# Side-chain replacements in a minibinder against a DUF2513 protein

The target was a DUF2513 domain-containing protein from Bacillota, and the sequence used may represent one domain of it.

Target sequence: MKLNPDCIRDILLAVEENTGYRKELQISRALPLPEQLQKYDFETVAYHAKQCIMAGLLVKGHPFLRVEIPIADLTPAGHDFLANIRADTNWNRVKQKAKSVGSESLSILIQIASQVITSMLTQLHGF

The starting design was a helical minibinder of 63 residues: SMTKKIVQKLKYAVYHIVLGEVKRLAASGRDAQGEIDATNDWHERFLDRMDQIVKEDEEAQAQ

A model of the two together, with the target as the first chain:
């Protein structure tokens, strides 16, 4: 399935809102999707949630049922990436840079998001 | 549709029943993996059937 960058950000937002102390998020075709994800079909959400887990952005929860993707939390890397892309202006810049280098892969989006923030800090502080 | 709403409520109820059974088997202290696998297999077939019912209902209404 082709990566949808906006689905990635929406998953991170949904996980941030729906996880915490002793609370996990379940992505399952047996359950309604979180509000942020209802604009996507289940197959799209499931694909992108698995991509986020494999990229180390999400903490995998306990898998009791085969039909669920259990998510316990954002990782530290997941929090950092979400912080870098939360604002639409930053996110649009990150996506434009990824497109200009010919790749919108998740690993490239993560690297560019960090570079955009680092570049802004250097310009503001003369580092 | 009424069919989709009824199916979603049934999926929700069955999800919690299946979850409770798998948790009980996992916590039993014995090797229950075969029973857990059979429960998950049944659950997936149930969900496939539910999705087919909704699909057939939507196709019938789109004629």
């Amino acid at each position: 399935m082709k990566l949808n960058p906006d689905c990635i950000r929406d998953i991170l937002l949904a996980v941030e809102e729906n996880t915490g102390y002793r609370k996990e998020l379940q992505i399952s075709r047996a359950l309604p999707l979180p509000e942020q994800l209802q604009k996507y079909d289940f197959e799209t959400v499931a694909y992108h949630a698995k991509q986020c887990i494999m990229a180390g952005l999400l903490v995998k929860g306990h898998p009791f049922l085969r039909v669920e993707i259990p998510i316990a939390d954002l990782t530290p890397a997941g929090h950092d990436f979400l912080a870098n892309i939360r604002a639409d202006t930053n996110w649009n810049r990150v996506k434009q840079k990824a497109k200009s280098v010919g790749s919108e892969s998740l690993s490239i989006l993560i690297q560019i998001a960090s570079q955009v923030i680092t570049s802004m800090l250097t310009q503001l502080h003369g580092f | 549709s009424m069919t989709k709403k009824i199916v979603q409520k049934l999926k929700y109820a069955v999800y919690h029943i299946v979850l409770g059974e798998v948790k009980r088997l996992a916590a039993s202290g014995r090797d229950a993996q075969g029973e857990i696998d059979a429960t998950n297999d049944w659950h997936e077939r149930f969900l496939d059937r539910m999705d087919q019912i909704v699909k057939e209902d939507e196709e019938a209404q789109a004629q």

The site consisted mainly of two target loops, one carrying R29, A30, L31 and P32 and the other F64, L65, R66, V67 and E68, with Q26 on a nearby strand. All structures and binding outcomes described here were predicted by computer, and none was measured.

In the starting design, binder helix 1 lay against target A30, L31, F64 and L65, while helix 2 presented acidic side chains to target R29 and R66. Each mutant was made from the best design so far and compared with it.

## Contacts across the two target loops

In K11Q/E44N, binder K11 had only grazed target R29 and A30, whereas E44 had formed a salt bridge with target R66, packed against R66 and V67, and made a backbone hydrogen bond with R29. Predicted affinity was lower, and the starting design was retained. Q11 rested on target A30, but N44 kept only the V67 contact. The shorter, neutral side chain at 44 probably cost more than Q11 supplied, although the replacements were not separated.

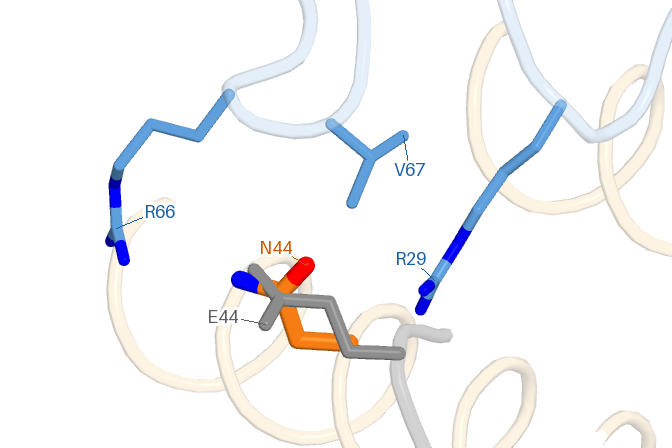
Binder E44N beside target R29, R66 and V67, with the old side chain in gray, the new one in orange and target residues in blue. In every panel, a dashed line is a polar contact in that particular model; the text goes by what most predictions agree on, which may be fewer bonds.

Y12F/D48E altered a binder tyrosine lying against target L31 and an aspartate paired with target R29. The predicted effect was negative. F12 still touched L31, but E48 lost the salt bridge. Because the charge was unchanged, the result suggested that side-chain length mattered for pairing with this arginine.

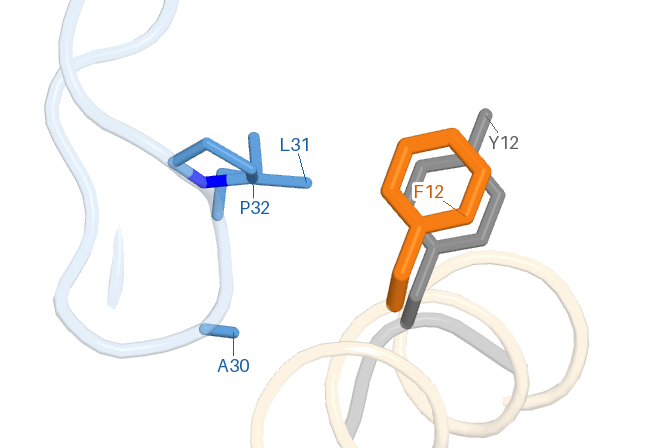
Binder Y12F with target A30, L31 and P32.

N40H/H43F changed two residues of helix 2. N40 had contacted target R66 and hydrogen-bonded to its backbone, while H43 had only brushed target A30, L65 and V67. The modelled interaction got stronger, and both replacements were carried forward. H40 preserved the R66 contacts and added L65, F43 settled against A30 and L65, and binder Q8 gained a hydrogen bond to the target A30 backbone. A phenyl ring plausibly suited this nonpolar patch better than the more polar imidazole, though either replacement could have contributed.

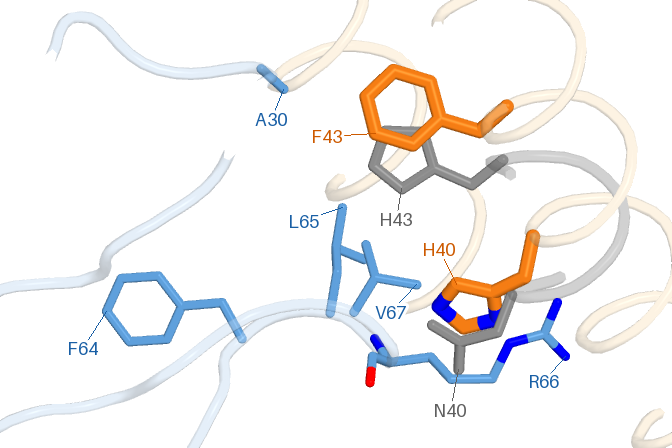
Binder N40H/H43F with target A30, F64, L65, R66 and V67.

Y15I removed a binder ring that had spanned both loops, touching target A30, L31, L65 and E68 and hydrogen-bonding to E68. Predicted affinity was much lower, and the mutant could not be placed reliably on the target. Isoleucine is hydrophobic but has neither the reach nor the hydroxyl of tyrosine, so it probably could not bridge the loops.

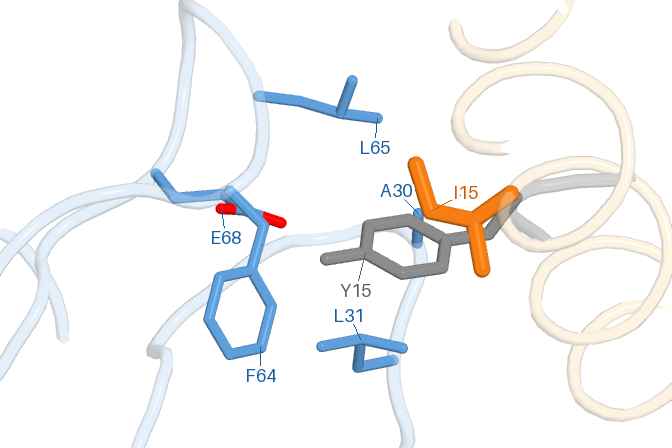
Binder Y15I laid onto the earlier design's pose, with target A30, L31, F64, L65 and E68.

In V14T/G20A/H40E, binder V14 and G20 had no persistent contact with the target, and H40 had engaged target L65 and R66. The predicted effect was positive, and this mutant became the best design so far. E40 made the same contacts as histidine, and T14 and A20 stayed off the interface. Elsewhere, binder D37 paired with target R66, K23 met target F64, and L47 met target V67. Alanine may have steadied helix 1 relative to glycine, or glutamate may have fitted better along R66, but their contributions were not isolated.

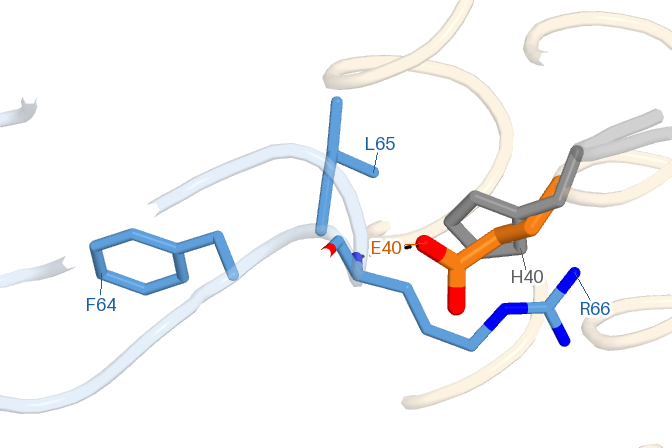
Binder H40E with target F64, L65 and R66.

## The start of helix 1 and the target's R29 loop

Q8R/D41N/D48E replaced the binder glutamine bonded to the target A30 backbone, along with the aspartates paired with target R66 and R29, respectively. The modelled interaction got much weaker. Neither R8 nor E48 held a lasting contact, N41 made a hydrogen bond to R66 in place of the salt bridge, and binder D51 came near the like-charged target E43. Poorer pairing with both arginines was a likely cause, and glutamate at 48 had again failed to substitute for aspartate.

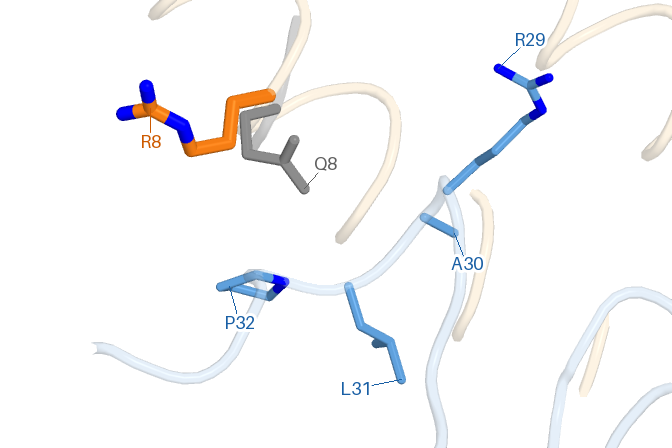
Binder Q8R with target R29, A30, L31 and P32.

K11G removed a binder lysine that by this stage lay on target A30 and hydrogen-bonded to the backbone of R29. The replacement was expected to hurt binding. G11 scarcely reached A30, and binder K23 lost its contact with target F64. The missing side chain could account for this, as could the tendency of glycine to loosen a helix.

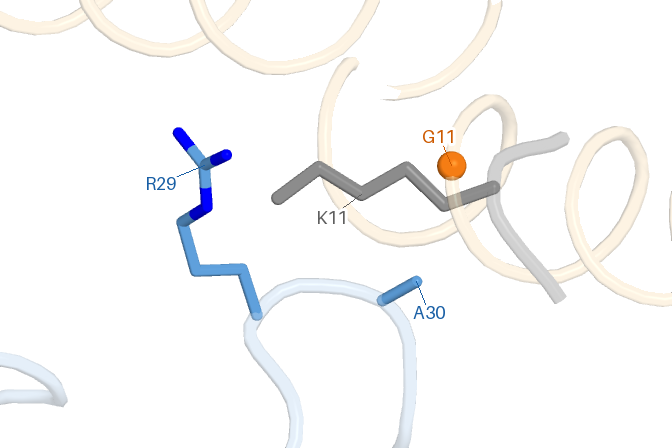
Binder K11G with target R29 and A30.

K5A shortened a binder lysine that had no regular partner on the target. Predicted affinity was essentially unchanged, and the replacement was not kept. A5 was likewise out of contact, consistent with a position outside the interface.

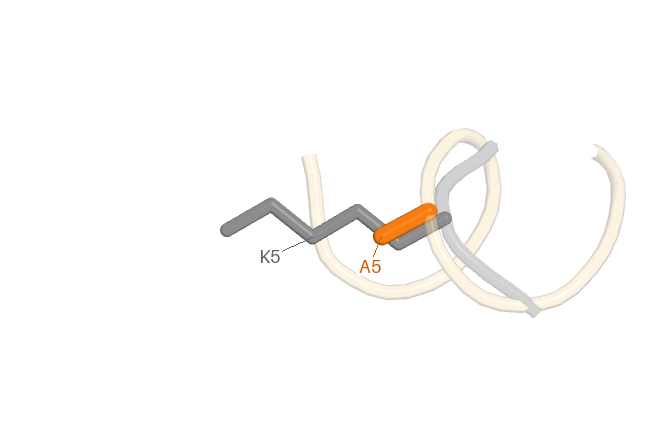
Binder K5A, with no target residue near enough to be drawn.

Y12T put a small polar residue in place of a binder ring resting on target L31 and P32. Predicted affinity was higher, and T12 was carried forward. The threonine only skimmed target A30, L31 and P32, and binder F43 lost its packing against target L65. The contacts did not explain the gain, but the ring at 12 was evidently dispensable in the model.

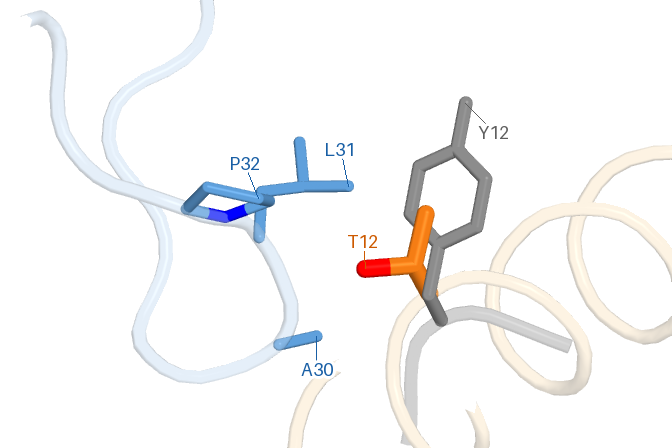
Binder Y12T with target A30, L31 and P32.

## The central aromatics and the acidic face of helix 2

E40Q neutralized the binder glutamate that lay along target L65 and R66 and bonded to the R66 backbone. The predicted effect was neutral, so E40 stayed. Q40 reproduced all of these contacts, which implied that shape and hydrogen bonding mattered more here than negative charge.

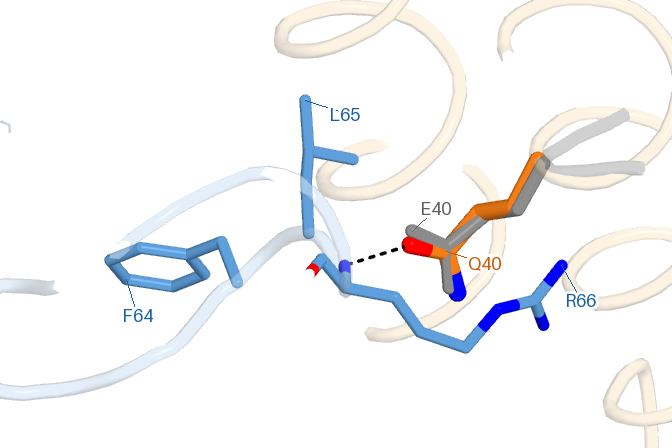
Binder E40Q with target F64, L65 and R66.

Y15H/D37Q/D51Q changed the binder tyrosine spanning the loops and the aspartates paired with target R66 and R29, respectively. The predicted effect was strongly negative. H15 retained target A30, L31 and the hydrogen bond to E68 but no longer packed against L65 or E68, and the glutamines made only glancing contact with the arginines. Reduced packing and lost charge pairing probably shared responsibility.

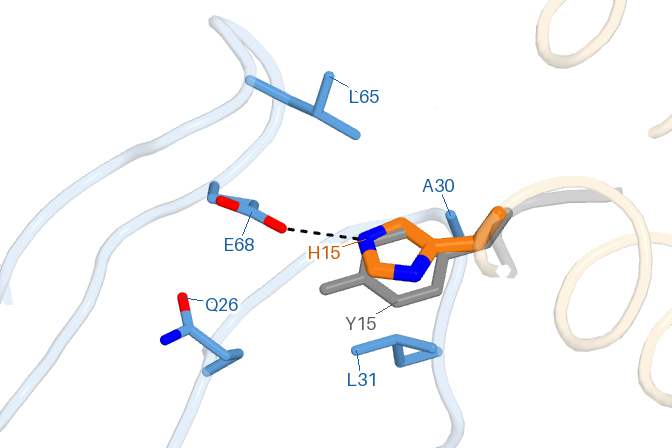
Binder Y15H with target Q26, A30, L31, L65 and E68.

In F43I/E44A, binder F43 had been seated against target A30 and V67, and E44 had linked target R29, R66 and V67. The pair was expected to hurt binding severely. I43 only grazed target L65, and A44 hardly met R29. Binder E40 picked up a salt bridge with target R66, but D37 lost its own, and Y15 let go of target E68. Shrinking these adjacent side chains appeared to disturb the fit of both helices.

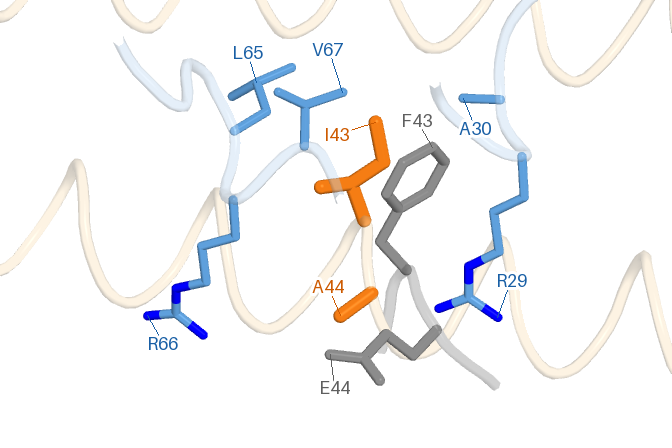
Binder F43I/E44A with target R29, A30, L65, R66 and V67.

K11R/T12A/F43K replaced the binder lysine on target R29 and A30, the lightly engaged threonine next to it, and the ring on target A30 and V67. Predicted affinity was far lower, and no dependable bound arrangement emerged. K43 was a plausible cause, since it would bring a positive charge onto a nonpolar patch flanked by arginines, but the other replacements could not be excluded.

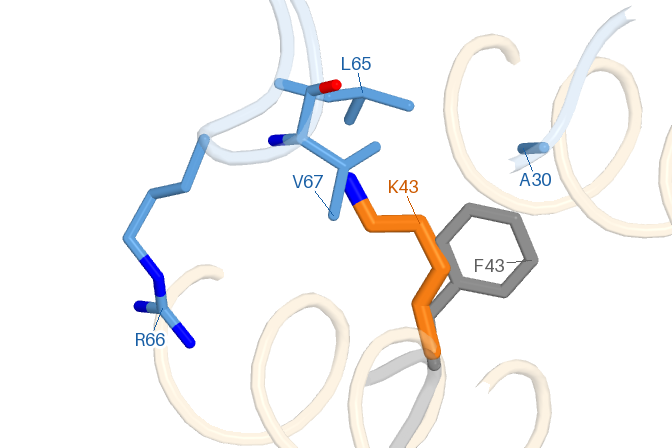
Binder F43K laid onto the earlier design's pose, with target A30, L65, R66 and V67.

L47F/D51N involved a binder leucine packed against target R29 and A30 and an aspartate salt-bridged to R29. The modelled interaction got far weaker, leaving the position of the binder uncertain. With no reliable contacts to inspect, crowding by the larger ring and the loss of charge beside R29 remained possibilities only.

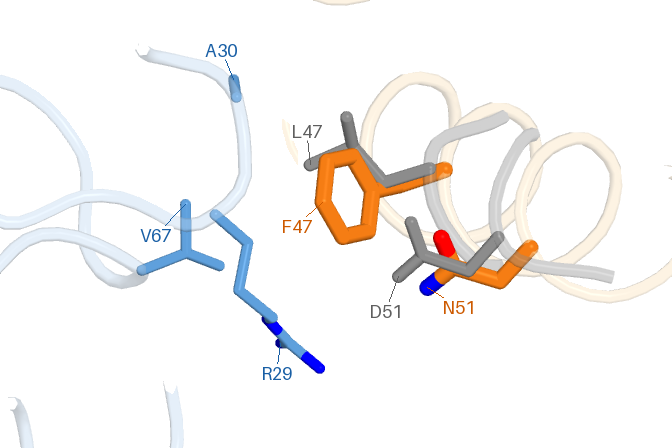
Binder L47F/D51N with target R29, A30 and V67.

E40N/D48A/D51E changed the binder glutamate on target L65 and R66 and both aspartates paired with target R29. Predicted affinity was lower. N40 kept the contacts of glutamate and E51 maintained its salt bridge, but A48 no longer engaged the target. Loss of the pairing between D48 and R29 was the simplest explanation, although it was not tested alone.

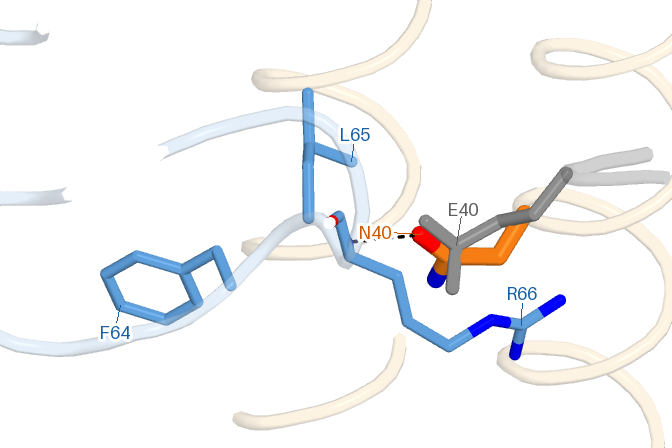
Binder E40N with target F64, L65 and R66.

In E40Y/D41S/F43Y, binder E40 had lain along target L65 and R66, D41 had paired with R66, and F43 had covered target A30 and V67. The combination was expected to hurt binding substantially. Y40 preserved the contacts at its position, but S41 disengaged and Y43 kept only A30. Binder E44 also lost its salt bridge to R66 and its packing against V67. Weaker charge pairing with R66 and a hydroxyl on the nonpolar patch may both have contributed.

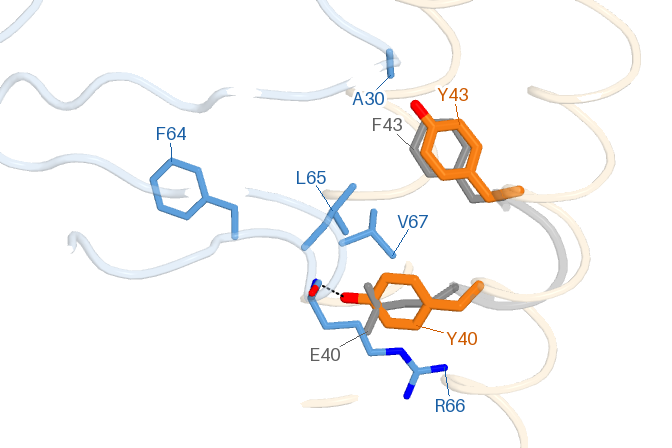
Binder E40Y/F43Y with target A30, F64, L65, R66 and V67.

E44K reversed the charge of the binder residue that touched target R29 and V67 and formed a salt bridge with R66. The modelled interaction got weaker. K44 lost those contacts and sat close to the positive charge of R29. Binder E40 gained a salt bridge and D37 a backbone hydrogen bond with target R66, which apparently did not offset the lost contacts and likely repulsion.

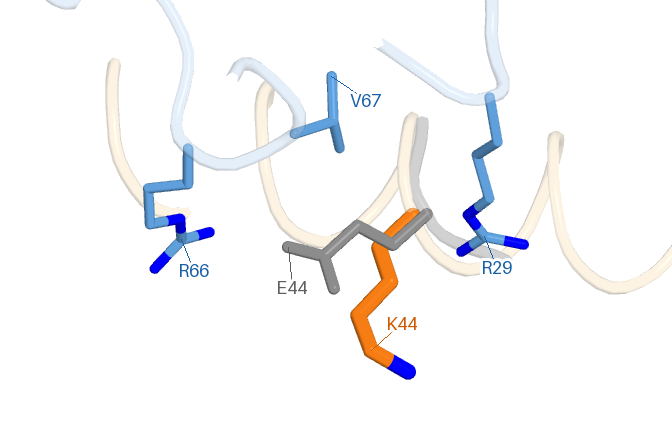
Binder E44K with target R29, R66 and V67.

F43V exchanged the binder ring on target A30 and V67 for a small branched side chain. Predicted affinity was much lower. V43 made no sustained contact, binder Y15 parted from target E68, and D37 lost its salt bridge to target R66, although T12 gained contacts with target A30 and P32. This single replacement suggested that hydrophobicity at 43 was insufficient without the size to fill the space between the loops.

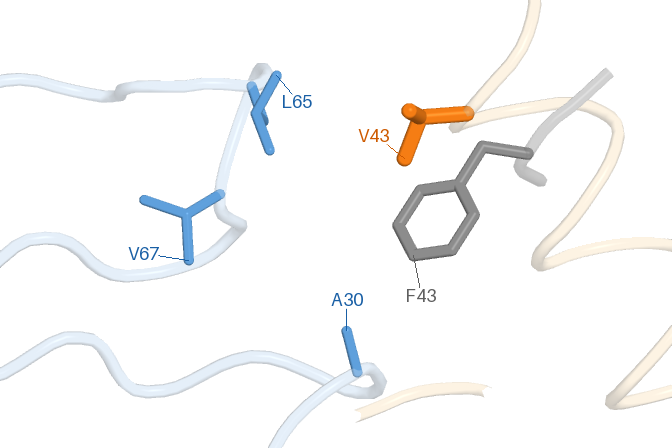
Binder F43V with target A30, L65 and V67.

## The whole interface

The best design overall carried Y12T/V14T/G20A/N40E/H43F. Its interface was modelled with confidence, and its predicted affinity was much higher than that of the starting design.

Final sequence: SMTKKIVQKLKTATYHIVLAEVKRLAASGRDAQGEIDATEDWFERFLDRMDQIVKEDEEAQAQ

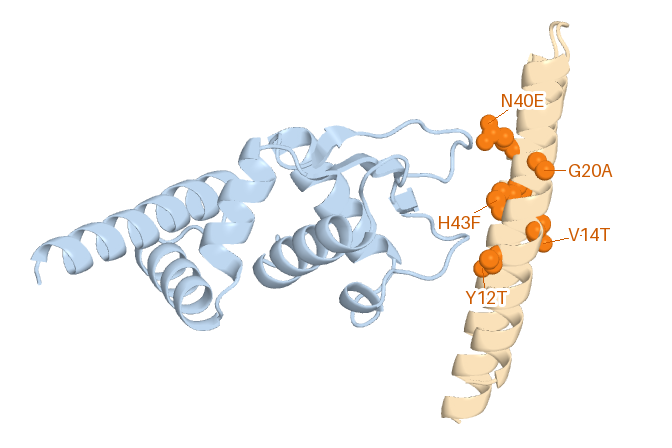
The final complex, with the target in pale blue, the binder in pale orange and side chains that differ from the start as orange spheres.

The predictions favored an aromatic center on the binder, with tyrosine at 15 spanning both loops and bonding to target E68, and phenylalanine at 43 against target A30 and V67. Around it, binder L47 covered target R29 and A30, while V18, L19, V22 and K23 covered target F64 and L65. Binder Q8 and K11 supplied hydrogen bonds to the backbone of the target's R29 loop, and threonine was preferred to tyrosine at 12.

They also favored an acidic face on helix 2, with binder D37, D41 and E44 meeting target R66, and D48 and D51 meeting target R29. Of the residues tried at 48, only aspartate held the salt bridge. Position 40 kept its hydrogen bond to the target backbone with every side chain tried and did not appear to need a charge.

On these predictions, the replacements to avoid were aliphatic side chains at 15 or 43, glycine at 11 and a positive charge at 44. Evidence from combined replacements also argued, less directly, against polar groups at 43, extra bulk at 47 and removal of the acids paired with the two arginines.